# Fitting a nanobody to a START-like domain

How does a binder cover a surface that is both charged and greasy? This site on a START-like domain-containing protein from Bacteroidota mixes acidic side chains, which are costly to pull away from water, with aromatic and aliphatic ones that favor burial.

Target sequence: MRRKIELEYIFSSSVKVLFSRLSTPAGLSEWFADDVFQKGNQFIFIWNGSEQPATLVELKSNAVVRFRWDDAEEEDEYFEFNIHVEPLTGDVALIITDFADEDEVNDTIELWNKQMDILHRNLGA

Starting nanobody: QWQLVESGGGLVQAGGSLRLSCTASGFKGRLILMGWYRQTAGNEREWVAFINSRGKARYADSVKGRFTISRDNAKNTVYLQMNSLKPEDTAVYYCATSLTWRAGDLSWGQGTPVTVSS

Predicted starting complex, target first:
Amino acid sequence: MRRKIELEYIFSSSVKVLFSRLSTPAGLSEWFADDVFQKGNQFIFIWNGSEQPATLVELKSNAVVRFRWDDAEEEDEYFEFNIHVEPLTGDVALIITDFADEDEVNDTIELWNKQMDILHRNLGA
Amino acid sequence: QWQLVESGGGLVQAGGSLRLSCTASGFKGRLILMGWYRQTAGNEREWVAFINSRGKARYADSVKGRFTISRDNAKNTVYLQMNSLKPEDTAVYYCATSLTWRAGDLSWGQGTPVTVSS
């Protein structure tokens, strides 16, 4: 059984800038993959020359970007970026949802931590 | 310490077939991506194929329909069946693995040479 993972990361950037890094081929290629191409709703992510296609299944401006890997075995699995702004403090939180088998959870979390470090540097540099 | 142990390379005539294998010897756990790259002299390594832990395969366009990747999760072994080989398939073939579905942080084998004569 695959386990749902939810992770929270805090950013000092604007919501609009963060959203652009999460929702566009150019933005995603800055931190998430080596390169990214888009054909309609299909995003093709490149790592070390390998192609991994995903479908953009939900997009809510400045709030939600949800992808499903085209090779996902379960129809209800996805990975998602969800931006939440705390009304009282203005803190910008990025909630990441992903799915992993129990023996892969720690590696998946560590991968997201590494990727978020890259995104933080991209936005703060 | 674990390592990738490759076998199956060699010399074959055009139109022939070869089967490569690669085992993650000493690895405890499950590798998410297993696959193959190839390299000719003076060029960057070229992605050939990946297979995920659930058996879903992806291929480079240049090999689709001729190569088949498969894996045995119990043995942490990946196979590449190469049919209808062409001289342009001549390369050193490298096993590559990742602990995650992303191929961004790969572990590599030593390479096994494949020569396809015309």

Each design below was a variant of the baseline, the best-ranked sequence up to that point. All structures and binding changes were computed, and none was measured. Residues are numbered sequentially along each chain, not by an antibody scheme.

## 1. A103M

In the nanobody's CDR3, A103 rested against target W47 and made a backbone hydrogen bond to target N48. The predicted effect of A103M was weaker binding. The variant could not be placed reliably on the target, but methionine may have been too long for this spot.

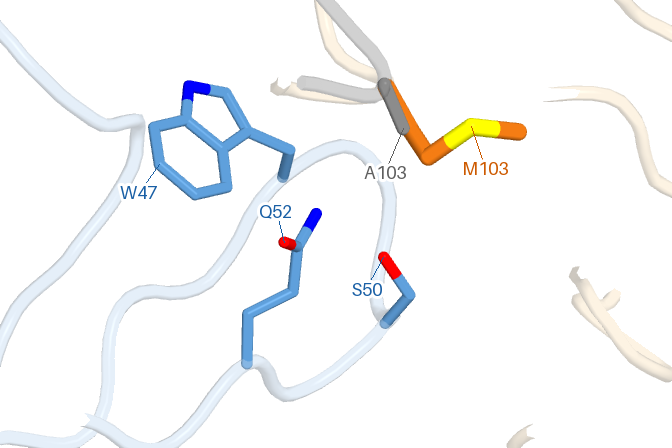
A103M, with the old side chain in gray, the new one in orange, and target W47, S50 and Q52 in blue. In every panel, a dashed line is a polar contact in that particular model; the text counts only contacts that most of the models share.

## 2. N52T

N52, in CDR2, only grazed target D71. Given N52T, the model expected essentially unaltered binding, and the baseline stayed. Threonine made no lasting contact, suggesting that little depended on this side chain.

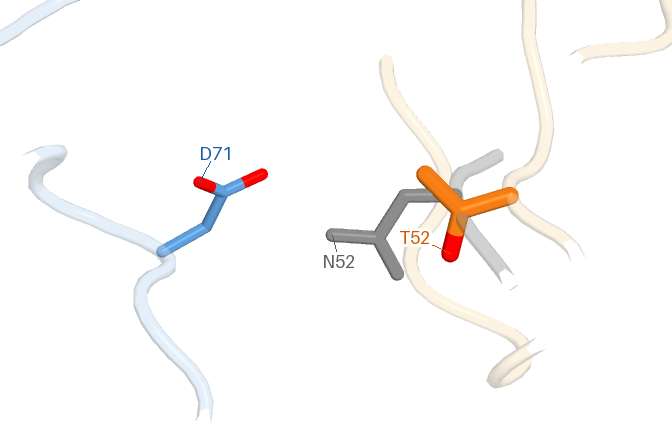
N52T beside target D71.

## 3. A103F

This mutation put a ring in place of the alanine next to target W47 and N48. Predicted binding by the A103F variant trailed the baseline's. Again no trustworthy pose emerged, although two setbacks with larger residues suggested limited room. Alanine was kept.

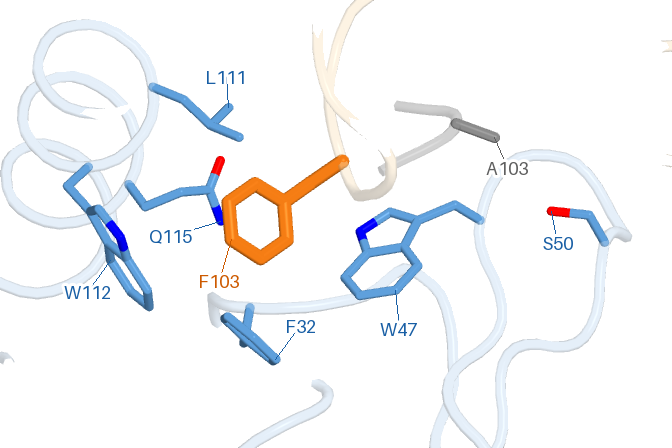
A103F laid onto the baseline's pose, with target F32, W47, L111 and W112.

## 4. R102N

R102, in CDR3, lay against target W47, L111 and Q115. The computed effect of R102N was stronger binding, making this the new baseline. Asparagine still touched W47 and L111 but not Q115, and the nanobody's own W47 lost contact with target G49. These contacts did not explain the gain.

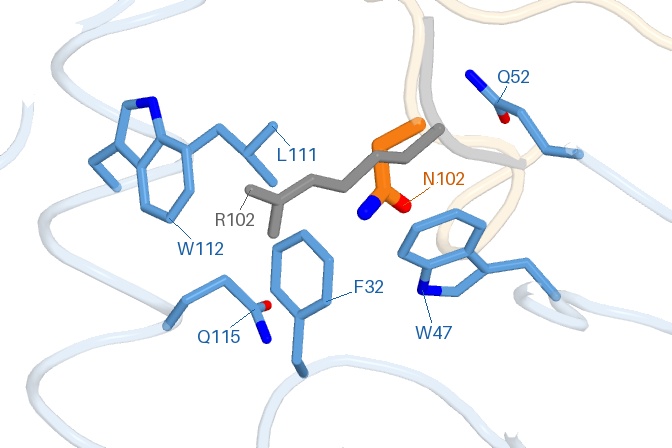
R102N among target W47, Q52, L111 and Q115.

## 5. W101R

The neighboring W101 nestled among target F32, W47, W69, L111 and W112, with a backbone hydrogen bond to Q52. Given W101R, the model expected improved binding, and the mutation was carried forward. Arginine kept the contact with target W69 and formed a salt bridge to D98. On so acidic a surface, a complementary charge may have been worth more than the ring's packing.

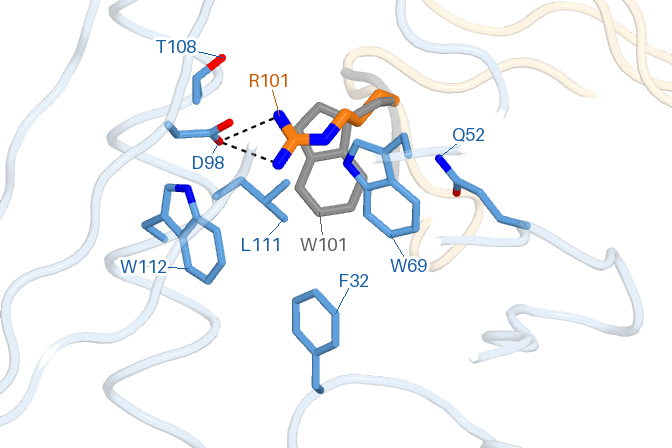
W101R with target F32, W69, D98 and W112.

## 6. N52H+G104T

Both replaced residues made only glancing contact, N52 with target D71 and CDR3's G104 with target W47 and N48. Modelled binding by this variant resembled that of the baseline, so neither mutation was kept. H52 found no steady partner, while T104 leaned on target W47. Their effects may have been small or may have cancelled.

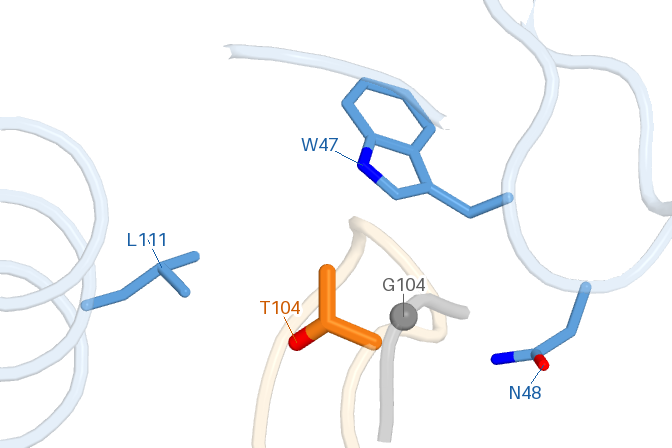
G104T near target W47, N48 and L111.

## 7. L106N

L106, late in CDR3, sat against target N48. The predicted effect of L106N was much weaker binding, and leucine stayed. With no dependable pose, the cause was uncertain. Leucine may have shielded the hydrogen bonds around N48 or supported the shape of CDR3.

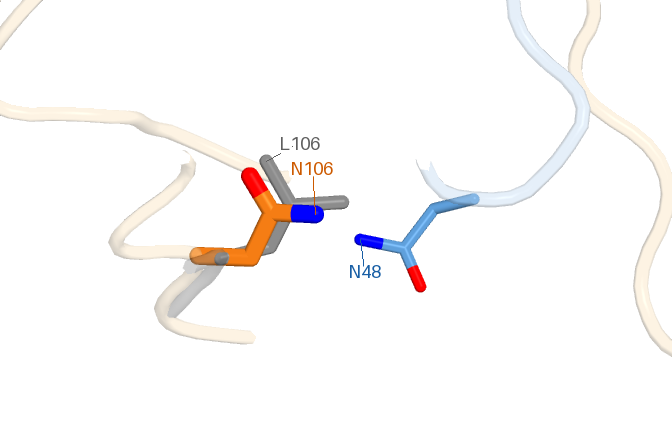
L106N superimposed on the baseline's pose, next to target N48.

## 8. L99F+G104V

Within CDR3, L99 brushed target D107, and G104 scarcely reached target W47 and N48. Given L99F+G104V, the model expected improved binding, and the pair entered the baseline.

F99 packed against target D107, while V104 met target W47 and L111 and made a backbone hydrogen bond to N48. The nanobody's N102 also gained a hydrogen bond to target Q52. Filling loosely packed space probably helped, though neither mutation was tested alone.

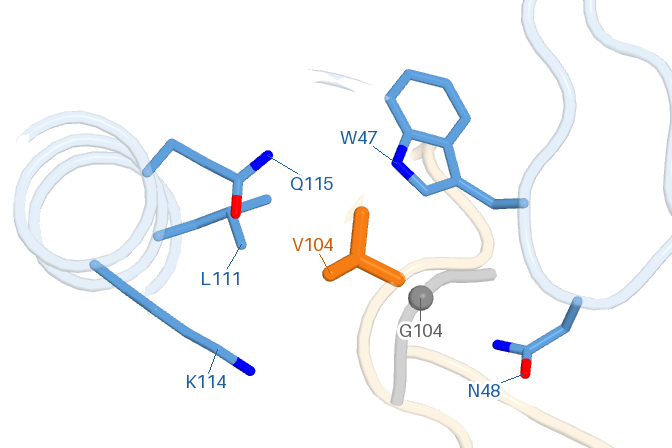
G104V with target W47, N48, L111 and K114.

## 9. R58T

R58, in CDR2, formed a salt bridge with target D71, lay along Q52 and hydrogen-bonded to the backbone of E51. Predicted binding by the R58T variant fell far behind the baseline's, so arginine remained. Threonine held none of those contacts, and the nanobody's R101 switched its salt bridge from target D98 to D71. A short, neutral side chain apparently could not replace arginine's reach and charge.

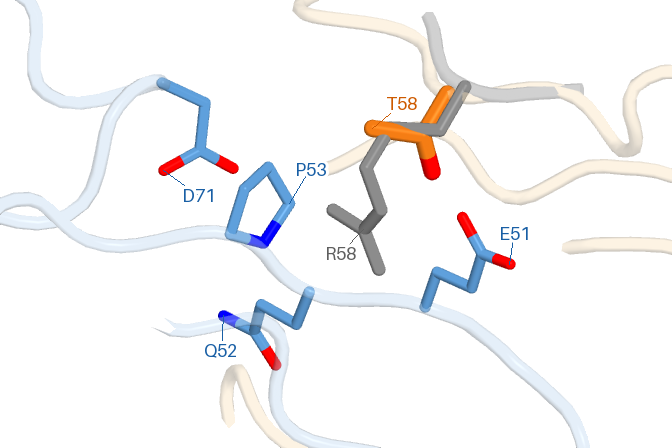
R58T facing target E51, Q52, P53 and D71.

## 10. F50Y+R58S

In CDR2, F50 touched target S50, while R58 engaged target E51, Q52 and D71. The modelled effect of F50Y+R58S was much weaker binding, and both were dropped. Y50 kept its contact and added a hydrogen bond to the target's E51 backbone, but S58 had no stable partner. In light of R58T, losing arginine was the likelier cause.

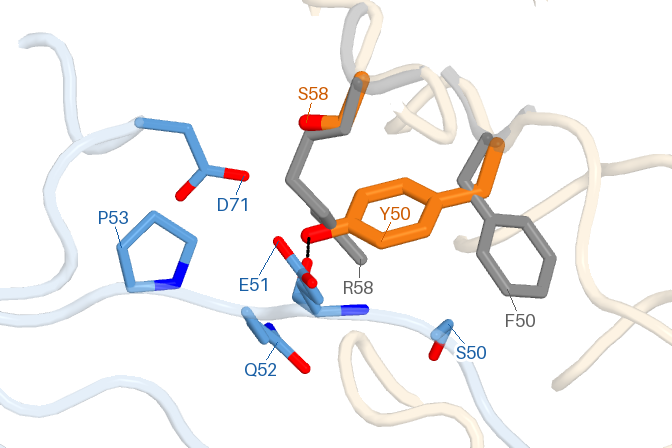
F50Y+R58S alongside target S50, E51, Q52 and D71.

## 11. S53R+N102R

CDR2's S53 hydrogen-bonded to target E73, while CDR3's N102 touched target W47 and hydrogen-bonded to Q52. Given S53R+N102R, the model expected improved binding, and this became the baseline.

R53 formed salt bridges to target D101 and D103. The restored R102 lay among target F32, W47, W69, L111 and W112 and hydrogen-bonded to Q115. Elsewhere, nanobody R30 lost its salt bridge to target D101, and R101 traded target D98 for E77.

Why might arginine suit position 102 when asparagine had ranked higher earlier? It now occupied the patch once covered by the nanobody's W101, so W101R may have made room. Alternatively, R53 could have supplied the gain, since the two mutations were not separated.

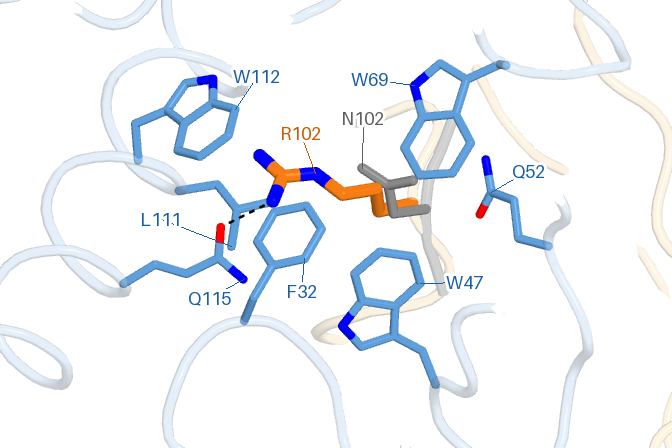
N102R amid target F32, W47, W69, L111, W112 and Q115.

## 12. R58H

Histidine replaced the CDR2 arginine that held target E51, Q52 and D71. Computed binding by the R58H variant trailed that of the baseline, which was retained. H58 touched target P53 and hydrogen-bonded to D71. Nanobody N52 also bonded to D71, while T100 lost contact with target L111. Keeping a polar link to D71 may explain why histidine cost less than threonine had.

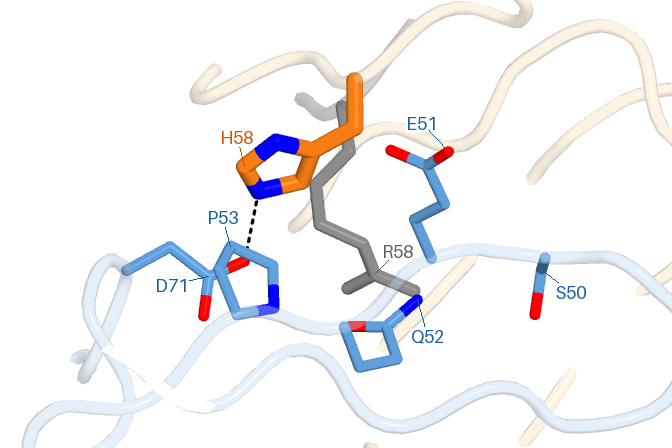
R58H with target E51, Q52, P53 and D71.

## 13. K56I

K56, in CDR2, rested on target D71. K56I was predicted to make binding neither clearly stronger nor weaker, so lysine stayed. Isoleucine touched the same residue, suggesting that charge mattered little here.

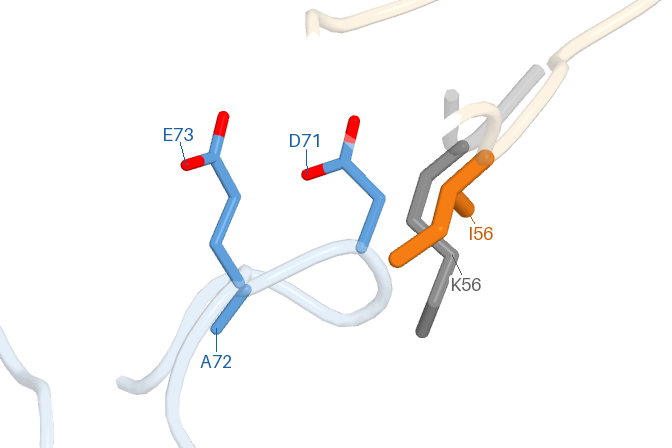
K56I beside target D71, A72 and E73.

## 14. V104D

CDR3's V104 sat against target W47 and L111. Given V104D, the model expected greatly diminished binding, and valine was kept. Of those two residues, aspartate touched only W47. Nanobody T100 also lost contact with target D107, and D105 lost its salt bridge to target K114. A carboxylate was probably costly to bury against a greasy patch on an already acidic target.

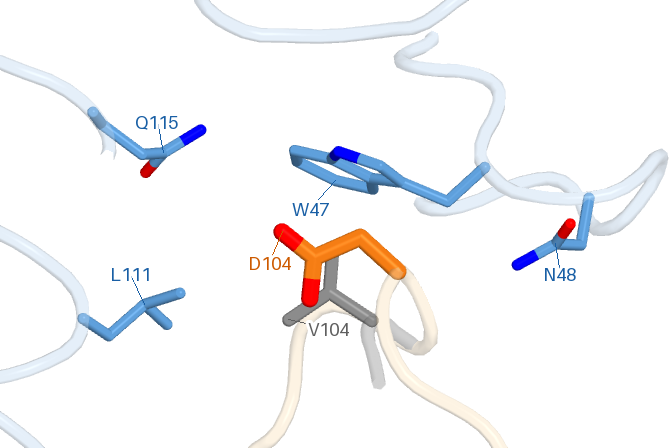
V104D near target W47, N48, L111 and Q115.

## 15. I32A

I32, in CDR1, leaned on target E104. Predicted binding by the I32A variant surpassed the baseline's, and the mutation was adopted. Alanine still touched E104, and nanobody N52 gained contact with target E73. The smaller residue may have let the loops settle closer, though the contacts offered little explanation.

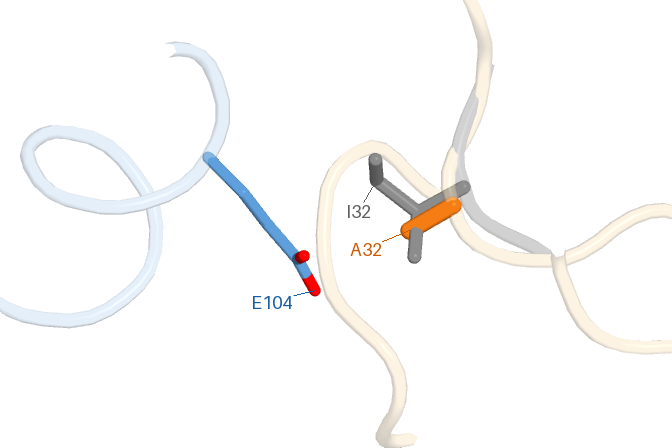
I32A next to target E104.

## What this target wants from a binder

The best design carried I32A+S53R+L99F+W101R+G104V. It ranked far above the start in predicted binding, with a confidently modelled interface.

Final nanobody: QWQLVESGGGLVQAGGSLRLSCTASGFKGRLALMGWYRQTAGNEREWVAFINRRGKARYADSVKGRFTISRDNAKNTVYLQMNSLKPEDTAVYYCATSFTRRAVDLSWGQGTPVTVSS

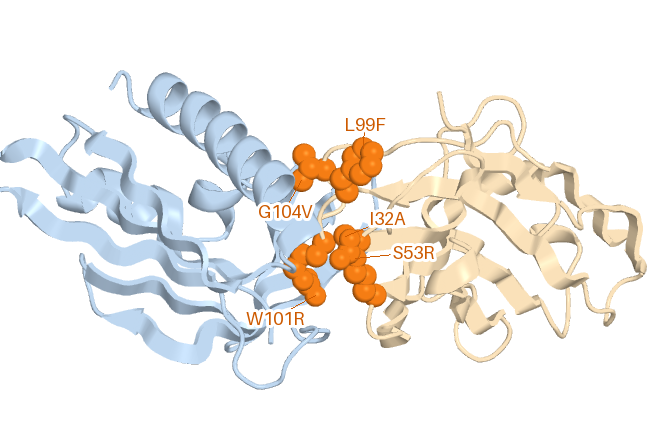
The final complex, with the target in pale blue, the nanobody in pale orange and side chains that differ from the start as orange spheres.

The predictions favor arginines that can reach the target's acids: R53 to D101 and D103, R58 to D71, and R101, whose partners shifted between designs, to D71 and E73. At the hydrophobic patch around target W47 and L111, they favor a nonpolar residue such as valine at nanobody position 104, and accommodate arginine at 102 once tryptophan has left 101. Beside target N48, they favor a small alanine at 103 and leucine at 106. Alanine is also preferred to isoleucine at nanobody position 32.

The changes they argue against are added bulk at 103, a shorter replacement for R58, an acid at 104 and a polar asparagine at 106.